Antibody variants against dephospho-CoA kinase

The target is the GTP-dependent dephospho-CoA kinase of Pyrobaculum arsenaticum: MTCYKLSRRRDLFAFPYPLTVWRDPPRSVEVVRDFVESYDIRHIYTVGDVVTRNFLEYGLAPTSVAVDEKTRRGIKVEGLGLYKRVIRVNNPPGYITEEAWAAVEEAVEGGVLIKVDGEEDMLSLAFIKLAPPRSVVAYGHYLGALVAIPVDWYRDSILRLFNYLEQCQQKA

The starting antibody Fv, numbered sequentially along each chain: VH: EVQLLESGGDLVQPGGSLRLSCAASGFTFSFYAMSWVRQAPGKGLEWVSAIQGSGGRTYYADSVKGRFTISRDNSQNTLYLQMNSLRVEDTAVYICAKDWFYFDGYFDYWGQGTLVTVSS VL: DIQMTQSPSSLSASVGDRVTITCRASQGIRSWLAWFQQKPGKAPKSLIYAASKLEDKVPTQFSGSGSGTDFTLTISSLQPEDFATYYCQQYERYPITFGGGTKVEIK

In silico complex, binder last:
């Protein structure tokens, strides 16, 4: 996969795509658990420190996770020792770098912790593109909701956001 | 260290019942689905049943559906298999298997198994 | 249901030999295939997941390859402790199914 940079229509990336849960944890995680169990979801991917912590704390351990662990205000994600493989990537704000793509390609197969130097939020798009059937990709909405994307239903709609990304120059 | 210790295997007559247990340690039990896999003497592996981490959903092989019930007690880190209406073809070593995630199907750790013999 | 066909059912080899075991799925399973080793009277031991990824503490003479329907376990140089029965397993969908096993025996 090539490097991408967010170019325009930033508002569309902030749209609260289905399934958006306007509840505080643990209730937000419980809604996702009910969905996962009801629809035979096999793979859960979380992007972001807060969503990852909440899933681990409330008993819905993700298949793979992406975090930056830059918790300067004392937020720490516990339970990351579950992941057998740790991959470190550089990913500037607003980018999906080639190394981030490679890490997500591995992570969708399970058991991976991606540690991001930079920002991890754009990796949610990479997960949505690459995740196998019966997957959910979960991330935090900037207004405080939990977004949980069941890729079988919404992948194609969300992948249209790539029309608003530009290819960037990355050293190969 | 992950440990899975099965117990409850015994000799029973056809039509009888038996309850197997698997004691789990070394991991957060409720995070992971669990399965029973069986192996008849001198034969290959056969998946029997699975249960999601919360206990919310259960799955069964057609050969045991309606006769076997999988359950778990997350407060005691224990997986169970209630086997009713046992048949001679249920004779096997029953092995507790840990899913590597909540409900994925790859078993990263296995117990030693407990032998169930069904014969008159 | 996805049937897993494993071959050969048995083979004889000497220490140091290269051994190749194949597994074929009746339907596409992408890369969701695992390999297990089992010695007589012992629990299965996980070797490979996701078709090609080595489990923790598994020796590097083991490798896996393939995707879709055709998969291969390779032991690059057979060691004395590698004489065992090997099983493939698909986990793309329930019911979980296993290959019939390959018994690797000393020549």

Every structure and binding outcome here is a model's prediction, not a measurement.

1. For the heavy-chain R57M + light-chain W32H variant, predicted affinity declines sharply. In the parent sequence, our best design so far, Arg57 lies against target Glu37 and hydrogen-bonds to its backbone, while Trp32 rests on target His43 and Pro132. The variant cannot be placed reliably, and we cannot divide the blame between the edits. We keep neither.

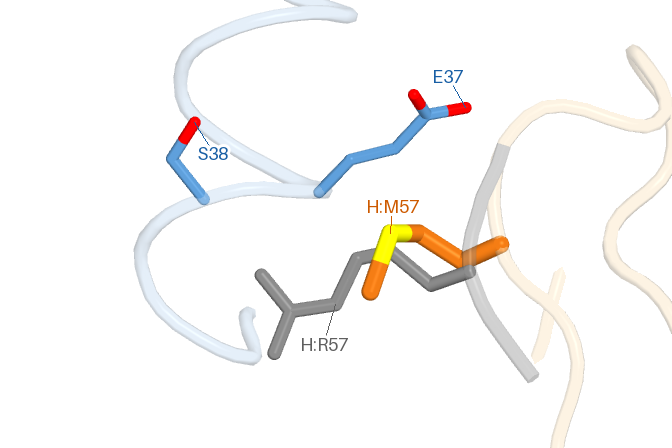
Heavy-chain R57M beside target Glu37 and Ser38, with the old side chain gray, the new one orange and target residues blue. The close-ups each come from a single predicted structure, whose polar contacts are dashed; a bond that most other predictions lack is treated as absent in the text.

2. The binder bearing heavy-chain R57K + light-chain I96F is predicted to stick better than the parent sequence. Lys57 stays positive but trades arginine's contacts with target Glu37 for a salt bridge to target Asp40. Position 96, in CDR-L3, makes no consistent contact before or after. The bridge may explain the gain, though neither edit is tested alone. Both carry forward.

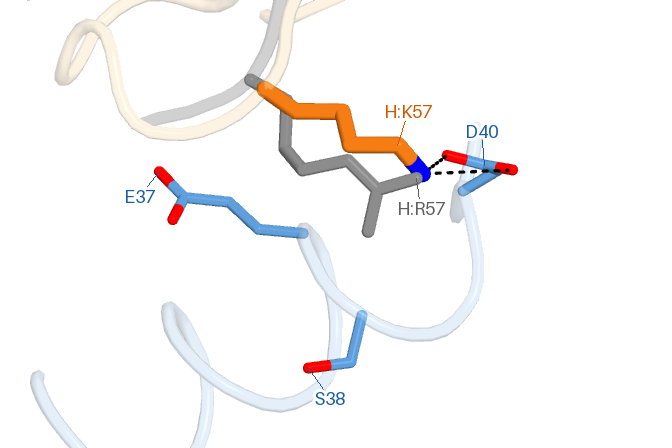
Heavy-chain R57K beside target Glu37, Ser38 and Asp40.

3. Our model estimates that light-chain R93S leaves binding about unchanged. Arg93, in CDR-L3, has no stable hold on the target, and serine only grazes target Arg42, so apparently little is lost or won here. The parent sequence stays.

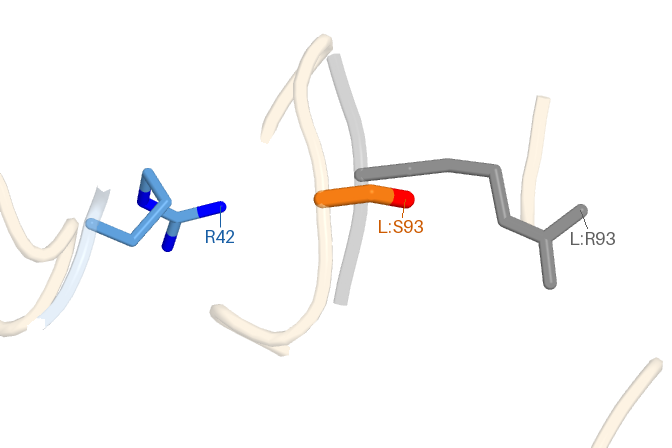
Light-chain R93S beside target Arg42.

4. With heavy-chain Y59H, predicted affinity falls below that of the parent sequence. Tyr59 both presses against target Asp40 and hydrogen-bonds to it, whereas histidine hardly reaches it. The shorter side chain probably cannot stand in for tyrosine's ring and hydroxyl, and we keep tyrosine.

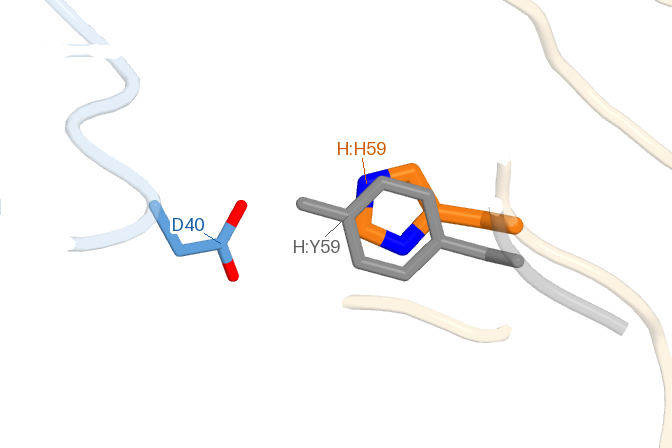
Heavy-chain Y59H beside target Asp40.

5. The light-chain R93D variant is expected to associate more readily than the parent sequence. Where arginine has no steady partner, aspartate forms salt bridges with target Arg42 and Arg134. Since serine makes no difference, the benefit seems to come from adding a negative charge rather than just removing a positive one. Asp93 carries forward.

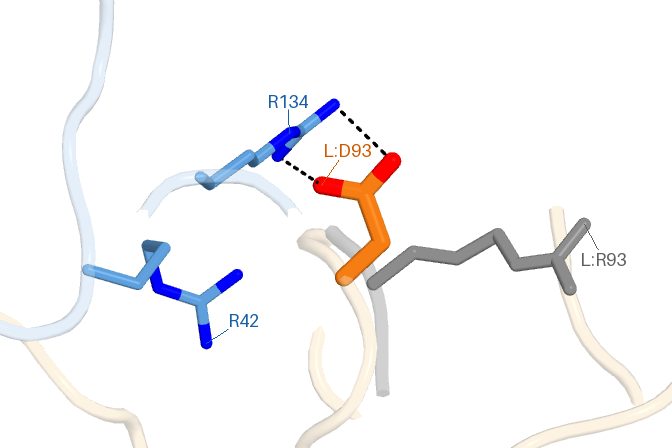
Light-chain R93D beside target Arg42 and Arg134.

6. Computationally, the binder carrying heavy-chain F101H binds less well than the parent sequence. Phe101 nestles against target Pro62, Thr63, Tyr83 and Gly111. Histidine keeps the first three, adds target Leu82 and even hydrogen-bonds to the backbone of Pro62 and Thr63. Those bonds may not repay the cost of taking a polar ring out of water. Phenylalanine stays.

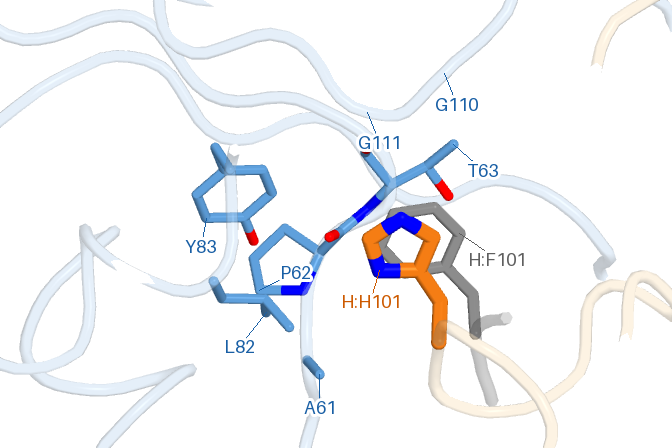
Heavy-chain F101H among target Pro62, Thr63, Leu82, Tyr83 and Gly111.

7. For the heavy-chain K57L variant, modelled affinity drops steeply. In the current parent sequence, Lys57 pairs with target Asp40 and hydrogen-bonds to the backbone of target Glu37. Leucine's side chain can do neither, and no trustworthy bound arrangement emerges. This acidic patch appears to want a positive partner, so we retain lysine.

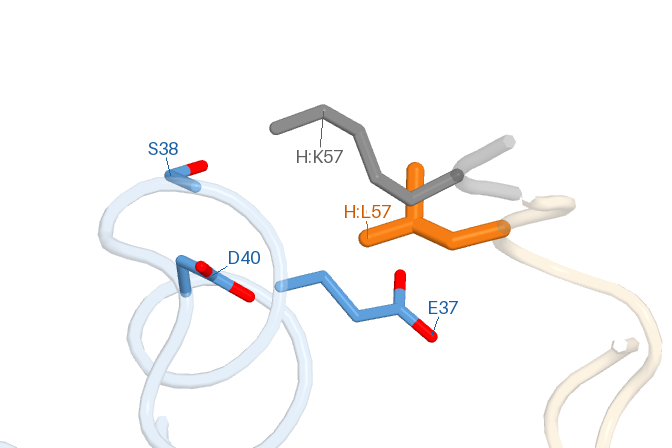
Heavy-chain K57L beside target Glu37, Ser38 and Asp40.

8. The binder bearing heavy-chain D104W is predicted to stick about as well as the parent sequence. Both residues hydrogen-bond through their backbone to target Arg42. Tryptophan adds a hydrogen bond to target His43 and leans on target Thr63, Glu109 and Gly110. However, heavy-chain Phe31 loses target Ala61 and Leu82, so gains and losses may cancel. We leave this edit behind.

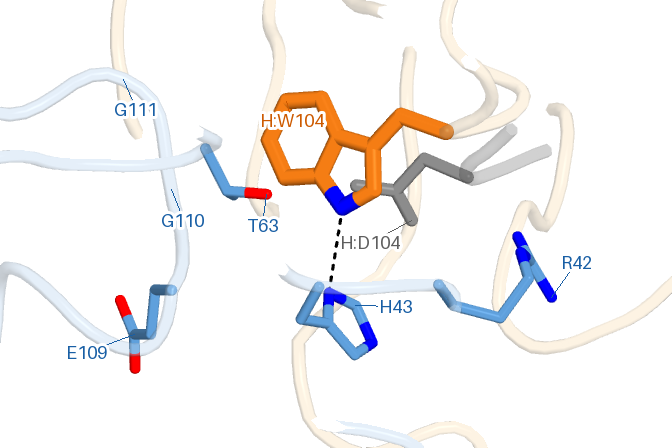
Heavy-chain D104W among target Arg42, His43, Thr63, Glu109 and Gly110.

9. Our model estimates that heavy-chain W100Y greatly diminishes binding. Trp100 lies over target Gly110 and Gly111; with tyrosine, the antibody's placement becomes uncertain. Glycines leave the backbone exposed, and tryptophan's broad double ring plausibly covers it better than a single ring can. Tryptophan stays.

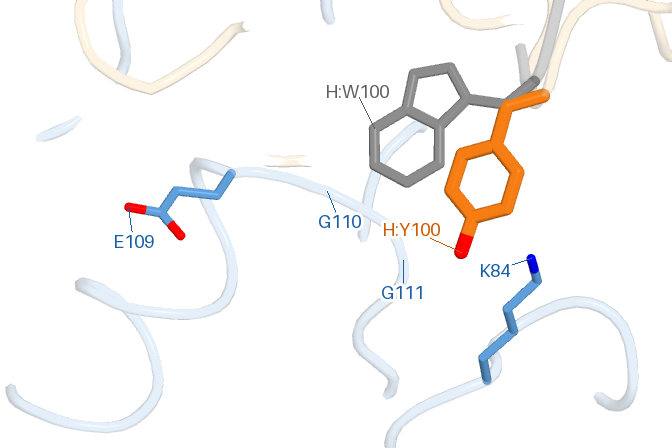
Heavy-chain W100Y near target Lys84, Glu109, Gly110 and Gly111.

10. With heavy-chain D104Q, predicted affinity improves over the parent sequence. Glutamine preserves the bond from its own backbone to target Arg42, and adds hydrogen bonds to that residue's backbone and to target His43. Tryptophan also reaches His43, without benefit, so the extra bond to Arg42 or the slimmer shape may be what matters. Gln104 carries forward.

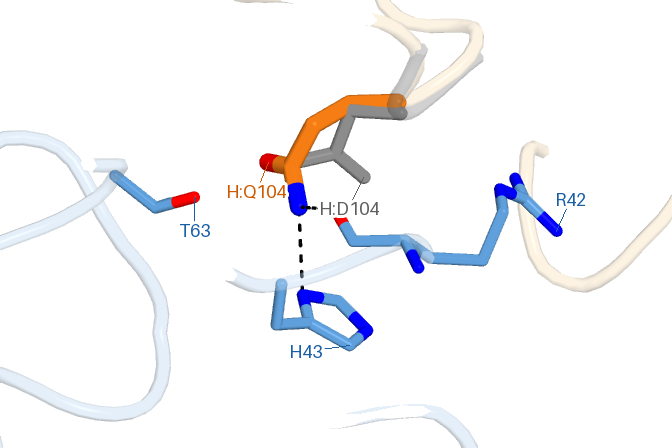
Heavy-chain D104Q beside target Arg42, His43 and Thr63.

11. The heavy-chain F101G variant is expected to associate far less readily than the parent sequence. Phe101 now touches target Pro62, Thr63, Leu82, Tyr83 and Gly111, and glycine holds on to none of them. Deleting the ring presumably leaves a gap and may loosen the loop. Light-chain Asp93 also loses its bridge to target Arg42. We discard the edit.

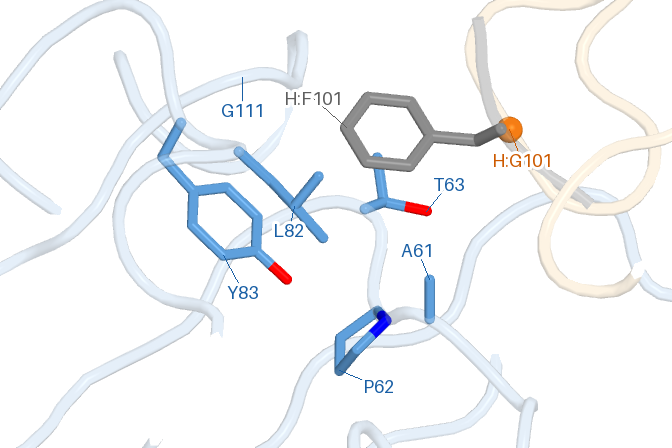
Heavy-chain F101G among target Pro62, Thr63, Leu82, Tyr83 and Gly111.

12. Computationally, the binder carrying heavy-chain Q52R binds more favorably than the parent sequence. Glutamine simply rests against target Glu37, whereas arginine forms a salt bridge with target Asp40 and a hydrogen bond to the backbone of target Ile41. Light-chain Tyr94 gains a hydrogen bond to the same aspartate. Another positive charge seems to suit this patch, and Arg52 carries forward.

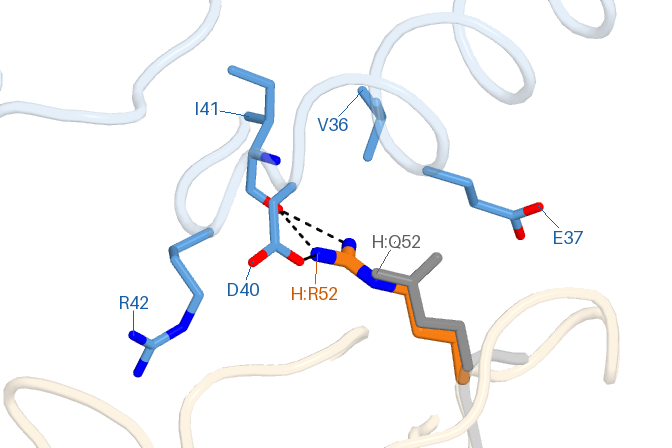
Heavy-chain Q52R beside target Glu37, Asp40 and Ile41.

13. For the light-chain W32N variant, predicted affinity holds about steady. Trp32, in CDR-L1, covers target His43, Glu109 and Pro132, while asparagine makes no lasting contact. Heavy-chain contacts shift too, but they do not clearly explain why losing the ring costs so little. The parent sequence is unchanged.

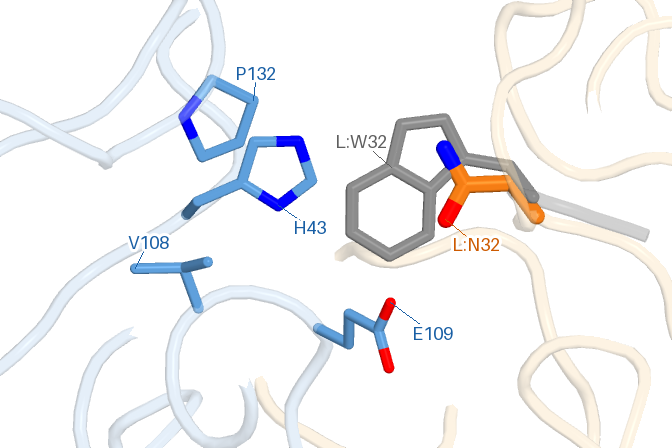
Light-chain W32N near target His43, Val108, Glu109 and Pro132.

14. The binder bearing heavy-chain F101N + light-chain Y91D is predicted to stick worse than the parent sequence. Asn101 gives up phenylalanine's packing and only skims target Ala61, Pro62 and Thr63. Position 91, in CDR-L3, bonds through its backbone to target Arg42 either way. The earlier edits at 101 make the lost ring the likelier cause, though Y91D is not tested alone. Neither is kept.

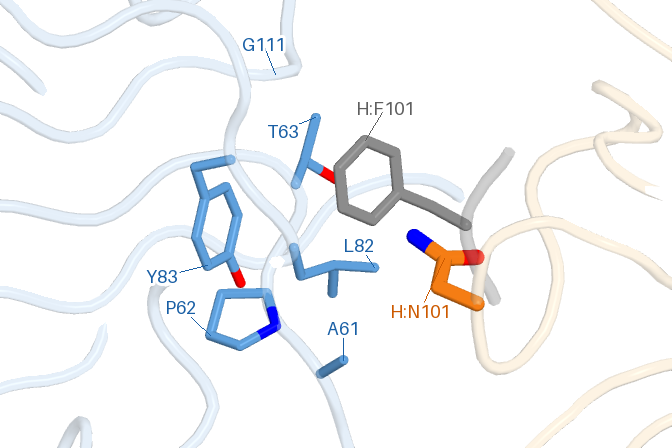
Heavy-chain F101N among target Ala61, Pro62, Thr63, Leu82 and Tyr83.

The best design overall combines heavy-chain Q52R + R57K + D104Q with light-chain R93D + I96F. It is predicted to bind far better than the start, and its interface is modelled with confidence.

Its sequence: VH: EVQLLESGGDLVQPGGSLRLSCAASGFTFSFYAMSWVRQAPGKGLEWVSAIRGSGGKTYYADSVKGRFTISRDNSQNTLYLQMNSLRVEDTAVYICAKDWFYFQGYFDYWGQGTLVTVSS VL: DIQMTQSPSSLSASVGDRVTITCRASQGIRSWLAWFQQKPGKAPKSLIYAASKLEDKVPTQFSGSGSGTDFTLTISSLQPEDFATYYCQQYEDYPFTFGGGTKVEIK

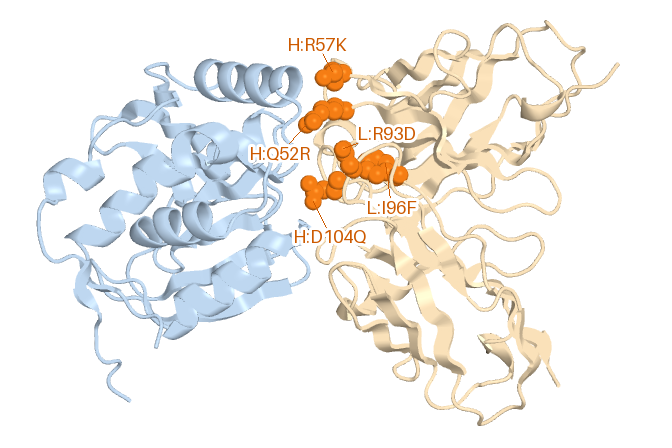
The whole final complex, with the target pale blue, the binder pale orange and side chains that differ from the start as orange spheres.

So what does this target want? Around target Glu37 and Asp40, the predictions favor positive charges and hydrogen-bond donors: heavy-chain Arg52, Lys57 and Tyr59. Near target Arg42 and Arg134 they favor a negative charge, light-chain Asp93, with the neutral amide of heavy-chain Gln104 beside target Arg42 and His43. Light-chain Phe96 also meets that arginine in the final complex, though its own contribution is unknown.

For packing, the predictions favor two heavy-chain aromatics: Trp100 over target Gly110 and Gly111, and Phe101 against target Pro62, Thr63, Leu82 and Tyr83. On the heavy chain, they argue against a nonpolar side chain at 57, histidine at 59, a smaller ring at 100, and a polar or tiny residue at 101. Extra contacts alone are not enough, as tryptophan at heavy-chain 104 shows; the predicted gains come where charge and hydrogen bonding match the target's surface.